# Reading a nanobody's interface with a TetR-family regulator

The target is a TetR-family transcriptional regulator from Pseudomonadota: MAVKQRIRVGGRSARIQSAVHQAVRRLSAATNRDELTVPQIAAEAGVTPSTIYRRWGDLSALLADVAVQRLRPIADPEDTGAVASDLRVFIEQFMEEMSSPVGRALVRDVFSPSGETYPVQCGGFTREHLTTIVSRAKARGEAAFDIDEVIDHVVAPIIYHILYGDRELTLDYCHSLLDRVRSLPAETARPVRAPSLRANGSRERAPDDTAAKNLRLRRD

The starting binder is a nanobody: EVQLVESGGGVVQPGGSLRLSCAASGFFILFFVLYWYRQAAGIERELIASITYGGRGKYVDSVKGRFTISRDNSENTMYLQMNSLRAEDTGLYYCTARLSNLFHPGPDGGQYWGQGTLVTVSS

In silico complex, binder last:
């Protein structure tokens, strides 16, 4: 009986995943989504089509996996110093980014495969962000909002309208949804804090974000 | 062939305005976070503005209120409107594009770079 060796996941498997994800992102930016094929992606990534079929099953599962990775939190939500403004800033950004052409495409890809694996992960990302905001509020001694209330009354309506394209998503609409959250403490002031690239952003990024740097578009 | 081409630089007096353009070919800018960098003589290239997938502009303090970044995805072009120009704004201006995750775009200036357009602010 041969000695069973524990195989460490992450080396070759992680490199293949990274190469394939990078290929999907580059090809999506240069071609119509409807024209993407597994052979194209395999060629761009330097792998065989069978490698892609073995690891993901089909194109829609691969696209969903890429979409999940692009939606995965890599930094905490902006910390404004108060729970109400933390939530408002996060929801404004969520609405703007998710309703963009890229955001809409990622949402479609997450939901395209059968099953719930990818949608559940993305719902978890939203909850992770809200949990961070609540945790910061508690650490400051503030009352915090009910996460499920925000999901039910703010996040879900925004996603609904992104999916159906049936209304314009505006800051006024976003604020009207927030106003209905009973557990949210009243915002005592809304300081006009203009966005800054150098407010803690460069410090919050790891000085060497190697994962982001490994994603390169092909240049000839 | 993938390209970013800046234009609109030139010589302007203090207090003047310029509008820079960054035209892309070989890819669709709508899939990218876009940035403007500048490089003064003898200084490292510095990030000055970015624009998210949703169209929200962000700026360093030294240009905030004076510069406006915008994108026109249908024309595959990004812009930088520069008002109230000062001598310290002199330098080469580069546009960049990066495939970033949503919500927190990376700051490293991207996977595609333009060649730069020169802005000179002098009396």
């Amino acid at each position: 009986m041969a000695v069973k060796q524990r195989i460490r996941v992450g080396g070759r498997s992680a490199r293949i995943q990274s190469a394939v994800h990078q290929a999907v992102r580059r090809l999506s930016a240069a071609t119509n989504r409807d024209e993407l094929t597994v052979p194209q992606i395999a060629a761009e990534a330097g792998v065989t089509p069978s490698t892609i079929y073995r690891r993901w099953g089909d194109l829609s599962a691969l696209l969903a996996d890429v979409a999940v990775q692009r939606l995965r939190p890599i930094a905490d939500p902006e910390d404004t110093g108060a729970v109400a403004s933390d939530l408002r800033v996060f929801i404004e950004q969520f609405m703007e980014e998710m309703s963009s052409p890229v955001g809409r495409a990622l949402v479609r890809d997450v939901f395209s495969p059968s099953g719930e694996t990818y949608p559940v992960q993305c719902g978890g990302f939203t909850r992770e962000h809200l949990t961070t905001i609540v945790s910061r509020a508690k650490a400051r001694g503030e009352a915090a909002f009910d996460i499920d209330e925000v999901i039910d009354h703010v996040v879900a309506p925004i996603i609904y309208h992104i999916l159906y394209g049936d209304r314009e998503l505006t800051l006024d609409y976003c604020h009207s949804l927030l106003d209905r959250v009973r557990s949210l403490p009243a915002e005592t002031a809304r300081p006009v804090r203009a966005p800054s690239l150098r407010a803690n952003g460069s410090r919050e990024r790891a000085p060497d974000d190697t994962a982001a740097k490994n994603l390169r578009l092909r240049r000839d | 062939e993938v390209q970013l081409v800046e234009s609109g630089g030139g010589v302007v007096q203090p207090g003047g305005s310029l509008r820079l353009s960054c035209a892309a070919s070989g890819f669709f800018i709508l899939f990218f976070v876009l940035y403007w960098y500048r490089q003064a003589a003898g200084i490292e290239r510095e990030l000055i503005a970015s624009i998210t997938y949703g169209g929200r502009g962000k700026y360093v303090d030294s240009v905030k209120g004076r510069f406006t970044i915008s994108r026109d995805n249908s024309e595959n072009t990004m812009y930088l409107q520069m008002n109230s120009l000062r001598a310290e704004d002199t330098g080469l201006y580069y546009c960049t594009a990066r495939l970033s995750n949503l919500f927190h775009p990376g700051p490293d200036g991207g996977q595609y770079w333009g060649q730069g357009t020169l802005v000179t602010v002098s009396s």

Numbering is sequential along each chain and follows no antibody scheme. Every structure and outcome here is a computed prediction, not a laboratory measurement.

All three CDRs meet the target. In CDR1, Phe28, Phe31 and Phe32 gather around target Ala29, which lies in a helix. In CDR2, Thr52 and Tyr53 hydrogen-bond to target Glu97 and Arg70 respectively, while Arg56 forms salt bridges with target Glu92 and Glu96. CDR3 residues 99 to 104 combine backbone hydrogen bonds with side-chain packing. Each round mutates the best design so far, which we call the template.

## Round 1: Asn101Ser/Leu102Asn

Once Asn101Ser/Leu102Asn is introduced, the predicted interaction weakens sharply. In the template's CDR3, Asn101 hydrogen-bonds to the backbone of target Gln69, and Leu102 nestles against target Leu71, Glu97 and Leu106. The variant cannot be placed reliably. A polar amide probably suits those leucines poorly, though either mutation could be responsible.

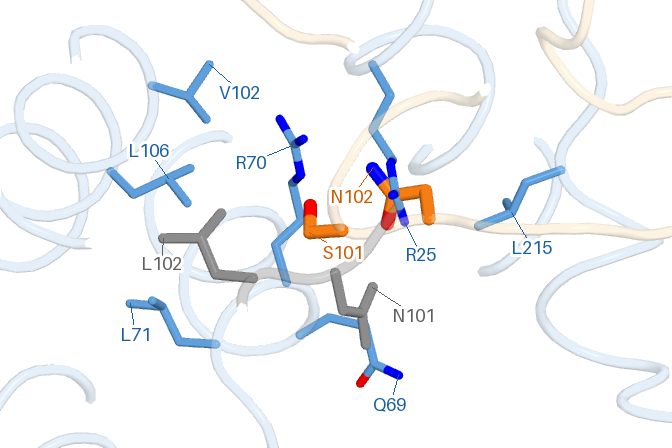
Asn101Ser/Leu102Asn laid onto the template's pose, with old side chains gray, new ones orange, and target residues including Gln69, Arg70 and Leu71 blue. Dashes in these pictures mark polar contacts in a single prediction; the description keeps to bonds found in a majority of the models.

## Round 2: Tyr53Arg/Gly54Leu

Tyr53Arg/Gly54Leu seems to hurt predicted binding badly. Binder Tyr53 bonds to target Arg70 and leans on target Val102, while binder Gly54 grazes target Glu96, Glu97 and Ser100. No dependable pose emerges, but arginine may be repelled by Arg70, and leucine may lack room.

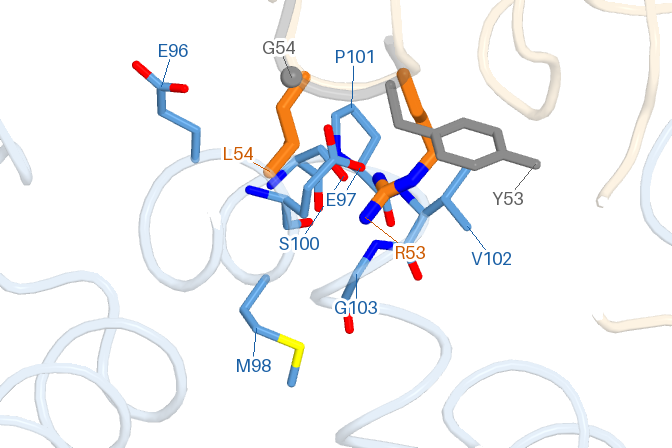
Tyr53Arg/Gly54Leu overlaid on the template's pose, near target Glu96, Glu97 and Val102.

## Round 3: Phe32Val/Tyr53Asp

For the Phe32Val/Tyr53Asp variant, the interface is predicted to bind far worse. The binder gives up rings that cover target Ala29 and Val102, and its position becomes uncertain. Aspartate could in principle pair with target Arg70, but it offers neither tyrosine's reach nor its flat packing surface.

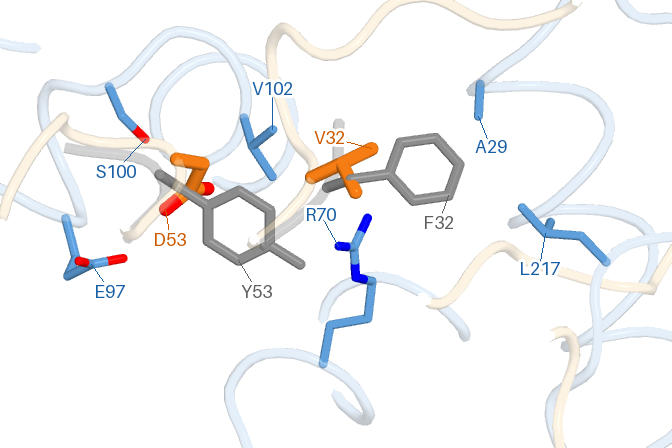
Phe32Val/Tyr53Asp in the template's pose, with target Ala29, Arg70 and Val102.

## Round 4: Phe27Met/Leu99Ser

With Phe27Met/Leu99Ser in place, the modelled interaction becomes much weaker. Binder Phe27 only brushes target Ala29 and Ala30, whereas binder Leu99 lies along target Arg25 and Arg26. Arginine has a greasy stem that serine would cover poorly, which is a plausible cause, though the variant gives no trustworthy structure to check.

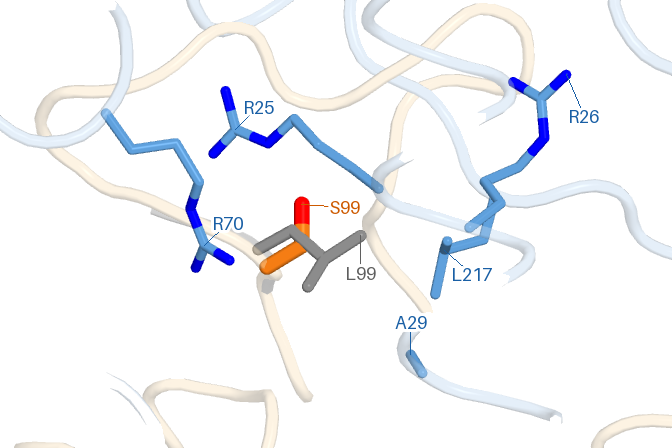
Leu99Ser superposed on the template's pose, beside target Arg25 and Arg26.

## Round 5: Tyr53His/His104Ile

Tyr53His/His104Ile looks very damaging to predicted binding. In the template, Tyr53 reaches target Arg70, and His104 rests on the target loop at Ile74 and Ala75. The variant finds no settled placement. Histidine may be too short at 53, or branched isoleucine may fit poorly where a ring sat.

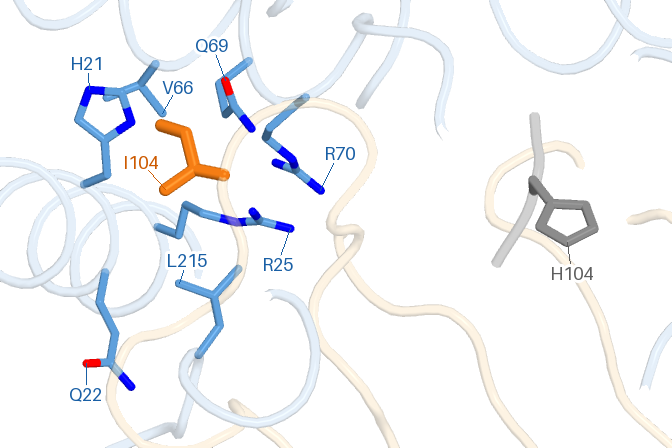
His104Ile laid onto the template's pose, with target Arg25, Gln69 and Arg70.

## Round 6: Phe103His/Asp108Gln

The Phe103His/Asp108Gln variant is expected to bind far worse. Binder Phe103 sits against target Gln93, Phe94, Glu97 and Met98, whereas binder Asp108 has no lasting contact. The new pose is unresolved, but suspicion falls on putting a smaller, polar ring against that partly hydrophobic helical surface.

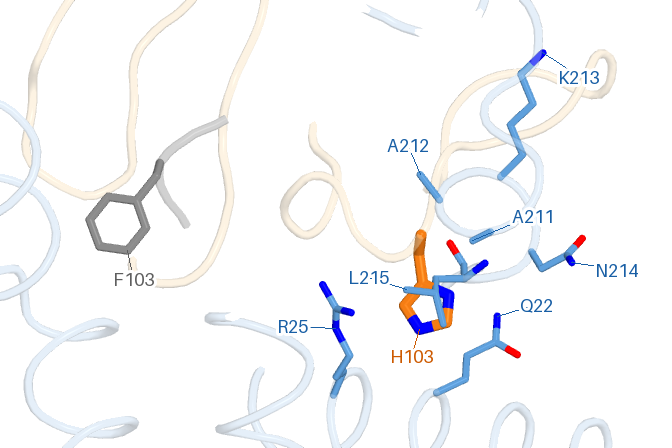
Phe103His overlaid on the template's pose, with target Gln22, Arg25 and Leu215.

## Round 7: Phe31Tyr/Arg98Val

Once Phe31Tyr/Arg98Val is introduced, the predicted interaction stays about the same. Binder Tyr31 keeps phenylalanine's contacts with target Ser28, Ala29 and Val102, so the hydroxyl appears tolerated. In CDR3, Val98 meets target Pro207, where arginine had no steady partner. The pose shifts, and binder Asn101 loses its bond to target Gln69. The starting design remains the template.

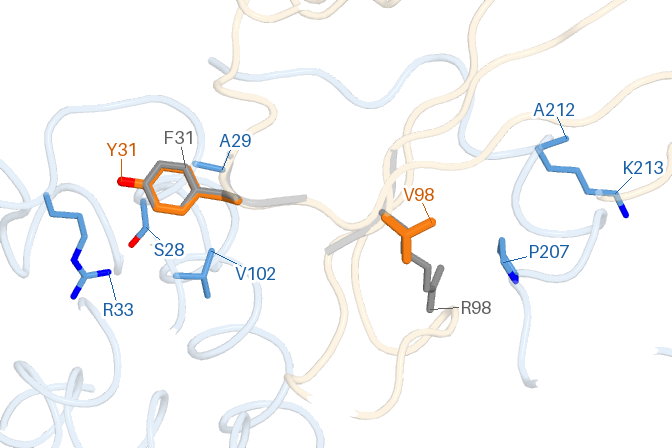
Phe31Tyr/Arg98Val with target Ser28, Ala29, Val102 and Pro207.

## Round 8: Phe28Tyr/Pro107Gly

Phe28Tyr/Pro107Gly appears to cost a great deal of predicted binding. Binder Phe28 covers target Ala29, Ala30 and Thr31, while binder Pro107 makes no stable contact. Without a reliable pose, we cannot tell whether the hydroxyl is unwelcome or whether trading rigid proline for glycine loosens CDR3.

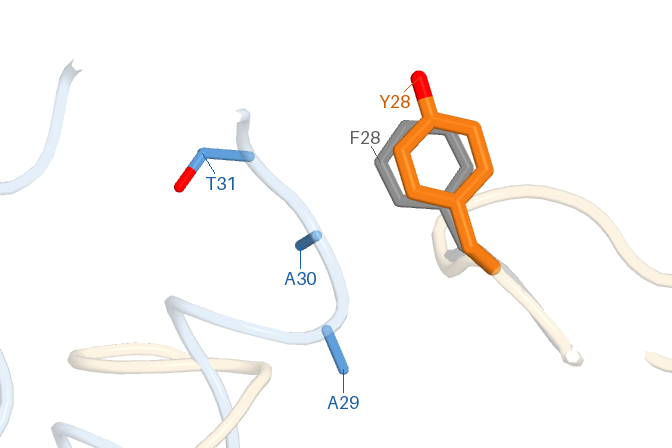
Phe28Tyr in the template's pose, beside target Ala29, Ala30 and Thr31.

## Round 9: Phe31Met/Asn101Trp

For Phe31Met/Asn101Trp, computed binding is far worse. Binder position 31 loses its ring against target Ala29 and Val102, and position 101 loses the amide that bonds to target Gln69. Tryptophan may also crowd target Arg70, although the variant's placement is too uncertain to show this.

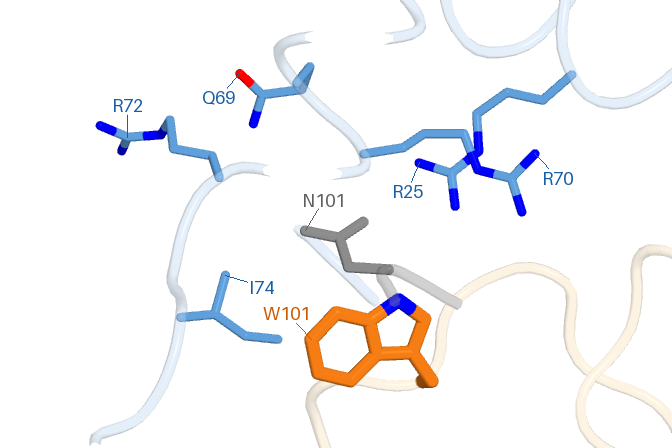
Asn101Trp superposed on the template's pose, near target Gln69, Arg70 and Arg72.

## Round 10: His104Phe/Gly110Pro

Once His104Phe/Gly110Pro is introduced, the predicted interaction strengthens. Where histidine touched target Ile74 and Ala75, binder Phe104 spreads across target Ala75, Asp76, Pro77, Gln93 and His129. Binder Pro110 just skims target Ala212.

As the pose shifts, binder Tyr53 gains a backbone hydrogen bond to target Glu97, and binder Leu102 reaches target Gly103. Binder Leu30 eases off target Pro101, and binder Leu99 loses its bond to target Arg25. Broader ring packing, a stiffer CDR3 or both could explain the gain. This variant becomes the template.

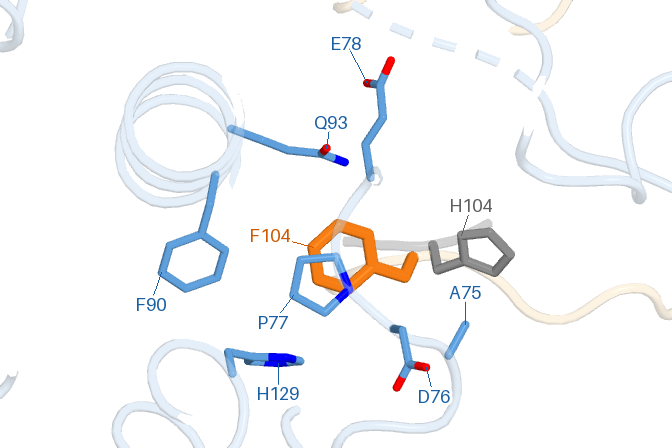
His104Phe among target Ala75, Asp76, Pro77, Gln93 and His129.

## Round 11: Gly26Leu/Ser50Arg

Gly26Leu/Ser50Arg seems to harm modelled binding severely. Gly26 in CDR1 scarcely reaches target Ala30, and Ser50 in CDR2 has no steady partner, so lost contacts do not explain it. The variant has no clear pose; perhaps the larger side chains disturb the binder's own loops.

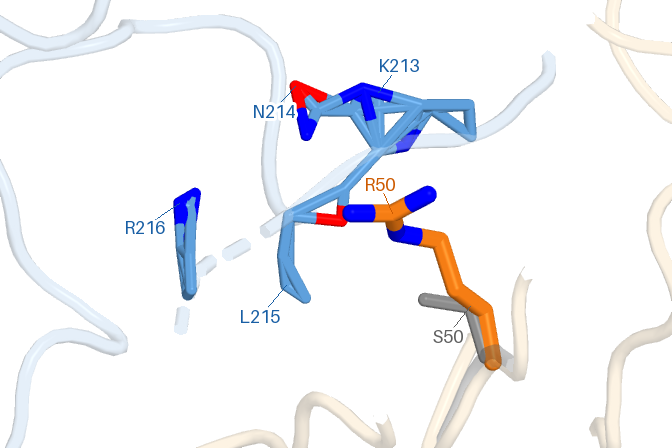
Ser50Arg laid onto the template's pose, with target Lys213 through Arg216.

## Round 12: Leu30Glu/Gly57Thr

For the Leu30Glu/Gly57Thr variant, the interface is predicted to bind better. Glu30 in CDR1 grazes target Pro101 and Val102 as leucine did, and position 57 in CDR2 still makes no lasting contact. In the adjusted pose, binder Arg56 meets target Gln93 and binder Phe104 meets target Ile74. Binder Phe31 leaves target Ser28, while target Glu97 loses packing from binder Thr52 and its bond with binder Tyr53. These exchanges offer no clear explanation. Both mutations carry forward.

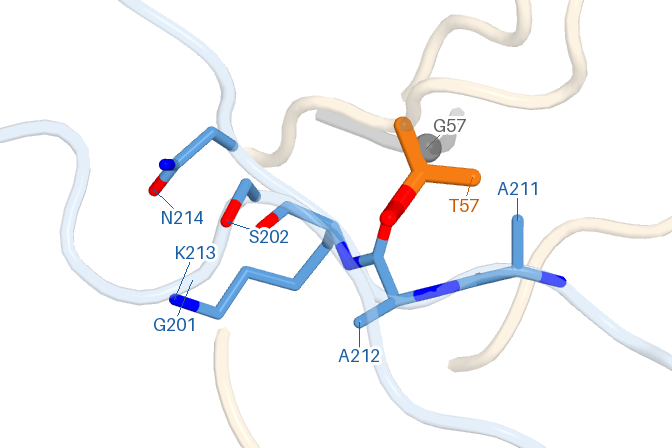
Gly57Thr, with the old binder laid onto the new pose, near target Gly201, Ser202 and Ala212.

## Round 13: Gly54Ser/Arg98Ala

With Gly54Ser/Arg98Ala in place, the predicted interaction weakens. Binder Ser54 keeps glycine's backbone bond to target Glu97, adding a side-chain bond to it and contact with target Glu96. Binder position 98 has no steady partner before or after. The contacts thus leave the decline unexplained, though CDR2 may need a backbone shape that glycine adopts more easily.

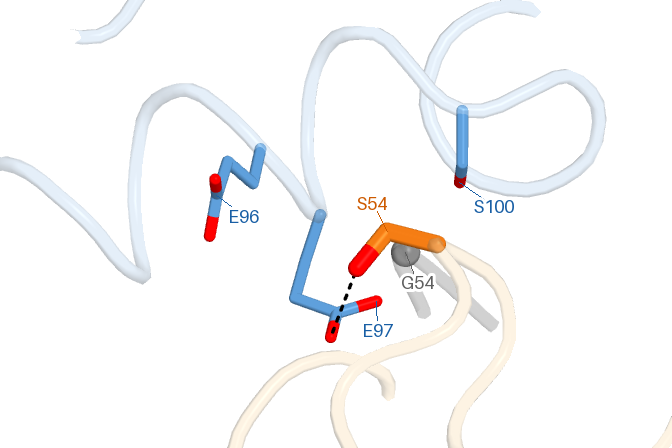
Gly54Ser beside target Glu96, Glu97 and Ser100.

## Round 14: Leu99Lys/Phe103Met

Leu99Lys/Phe103Met appears to hurt predicted binding greatly. The variant cannot be positioned with confidence, but lysine would bring positive charge to where leucine lay on target Arg25 and Arg26. Methionine, though hydrophobic, may not reproduce the ring's fit against target Phe94 and Met98.

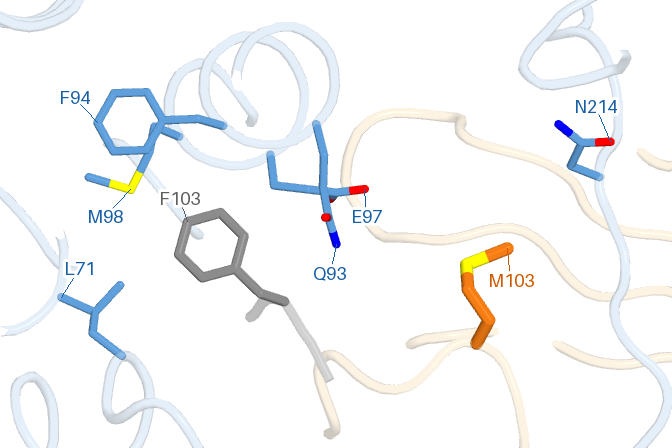
Phe103Met in the template's pose, with target Gln93, Phe94, Glu97 and Met98.

## Round 15: Lys58Asn/Ser100Gly

The Lys58Asn/Ser100Gly variant is expected to bind better. In CDR2, neither this template's Lys58 nor the new asparagine holds a steady contact. In CDR3, Gly100 preserves serine's backbone bond to target Arg70. The pose shifts, and binder Tyr53 regains its backbone bond to target Glu97. Glycine may let CDR3 settle more comfortably, but removing lysine's charge could also matter. Both mutations join the template.

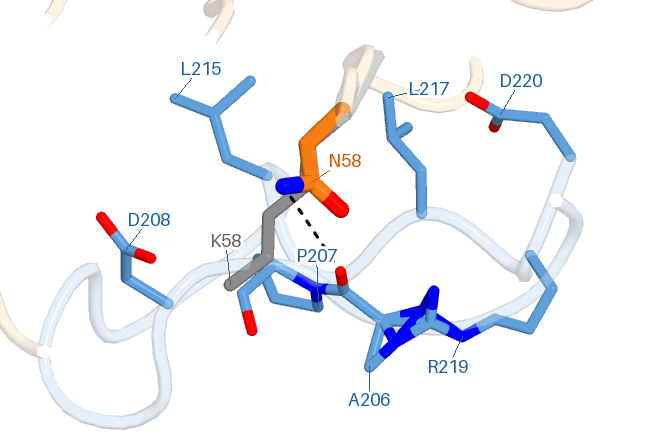
Lys58Asn with target Pro207, Asp208, Leu215 and Leu217.

## Round 16: Phe28Glu/Gly54Ser

Once Phe28Glu/Gly54Ser is introduced, the computed interaction weakens drastically. Binder Glu28 retains the backbone bond to target Ala29 but loses the ring's packing against target Ala30 and Thr31. Binder Ser54 again adds a bond to target Glu97. As the pose moves, binder Tyr53 and Asn101 lose bonds to target Glu97 and Arg70 respectively, and binder Arg56 loses packing against target Glu96. The drop exceeds that in round 13, suggesting the ring matters, although the template and companion mutation both differ.

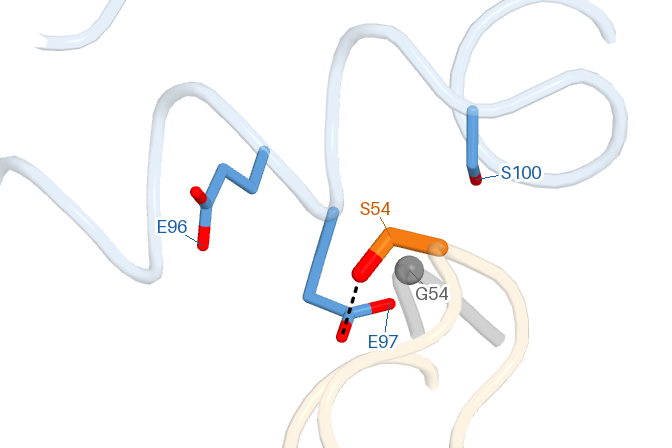
Gly54Ser with target Glu96, Glu97 and Ser100.

## Round 17: Phe27Asn/Phe104Trp

Phe27Asn/Phe104Trp seems to undermine predicted binding severely. Binder Phe27 has only glancing contact with target Ala29 and Ala30, while binder Phe104 fits among target Ile74, Ala75, Asp76 and His129. No convincing pose results. Tryptophan may be too large, or Phe27 may support CDR1 from within.

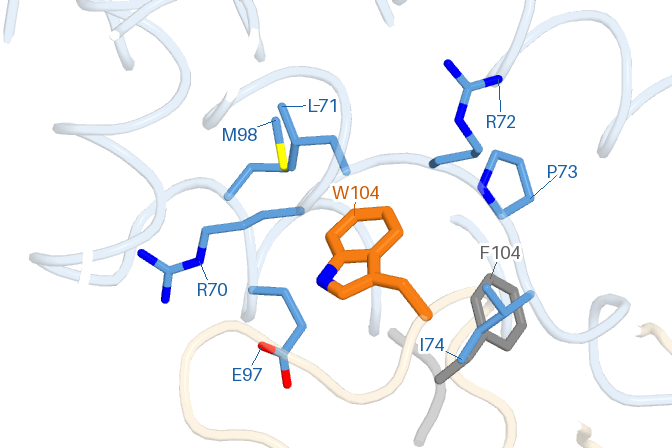
Phe104Trp overlaid on the template's pose, near target Leu71, Pro73 and Ile74.

## What this target wants from a binder

The best design is the round 15 variant, which carries Leu30Glu/Gly57Thr/Lys58Asn/Ser100Gly/His104Phe/Gly110Pro. Its interface is confidently modelled, and it is predicted to bind far better than the start.

Its sequence is: EVQLVESGGGVVQPGGSLRLSCAASGFFIEFFVLYWYRQAAGIERELIASITYGGRTNYVDSVKGRFTISRDNSENTMYLQMNSLRAEDTGLYYCTARLGNLFFPGPDGPQYWGQGTLVTVSS

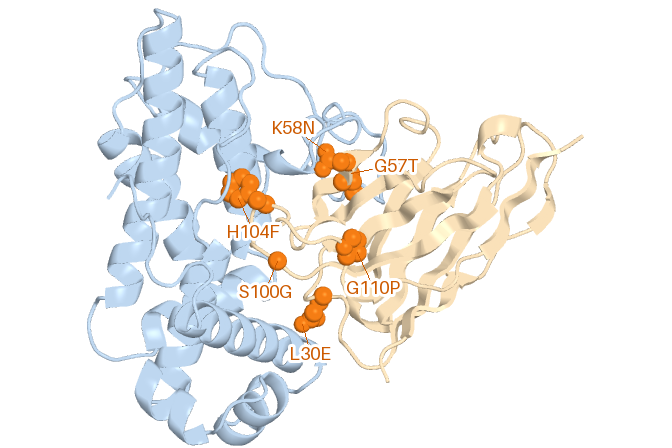
The final complex, target pale blue and binder pale orange, with side chains that differ from the start as orange spheres.

Because the mutations come in pairs, preferences at single positions are inferences. The predictions favor a hydrophobic CDR3 anchored by backbone hydrogen bonds, especially to target Arg70. Binder Leu99 covers target Arg25 and Arg26, binder Leu102 meets target Leu71 and Leu106, and binder Phe103 lies against target Phe94 and Met98. Phenylalanine at 104 suits the target loop from Ile74 to Asp76. Within this stretch of the binder, glycine suffices at 100, and Asn101 supplies a compact amide for the target's backbone.

In CDR1, they favor rings at 28, 31 and 32 around target Ala29 and Ala30, with tyrosine apparently tolerated at 31. In CDR2, they favor keeping Tyr53 and Gly54, flanked by Thr52 bonding to target Glu97 and Arg56 pairing with target Glu96.

The predictions disfavor variants that make the binder's packing residues smaller or more polar, put positive charge beside the target's arginines, add a side chain at 54, or place tryptophan at 101 or 104. An extra hydrogen bond does not guarantee a gain, and positions with little direct contact still deserve attention, since changing them can shift how the whole binder sits.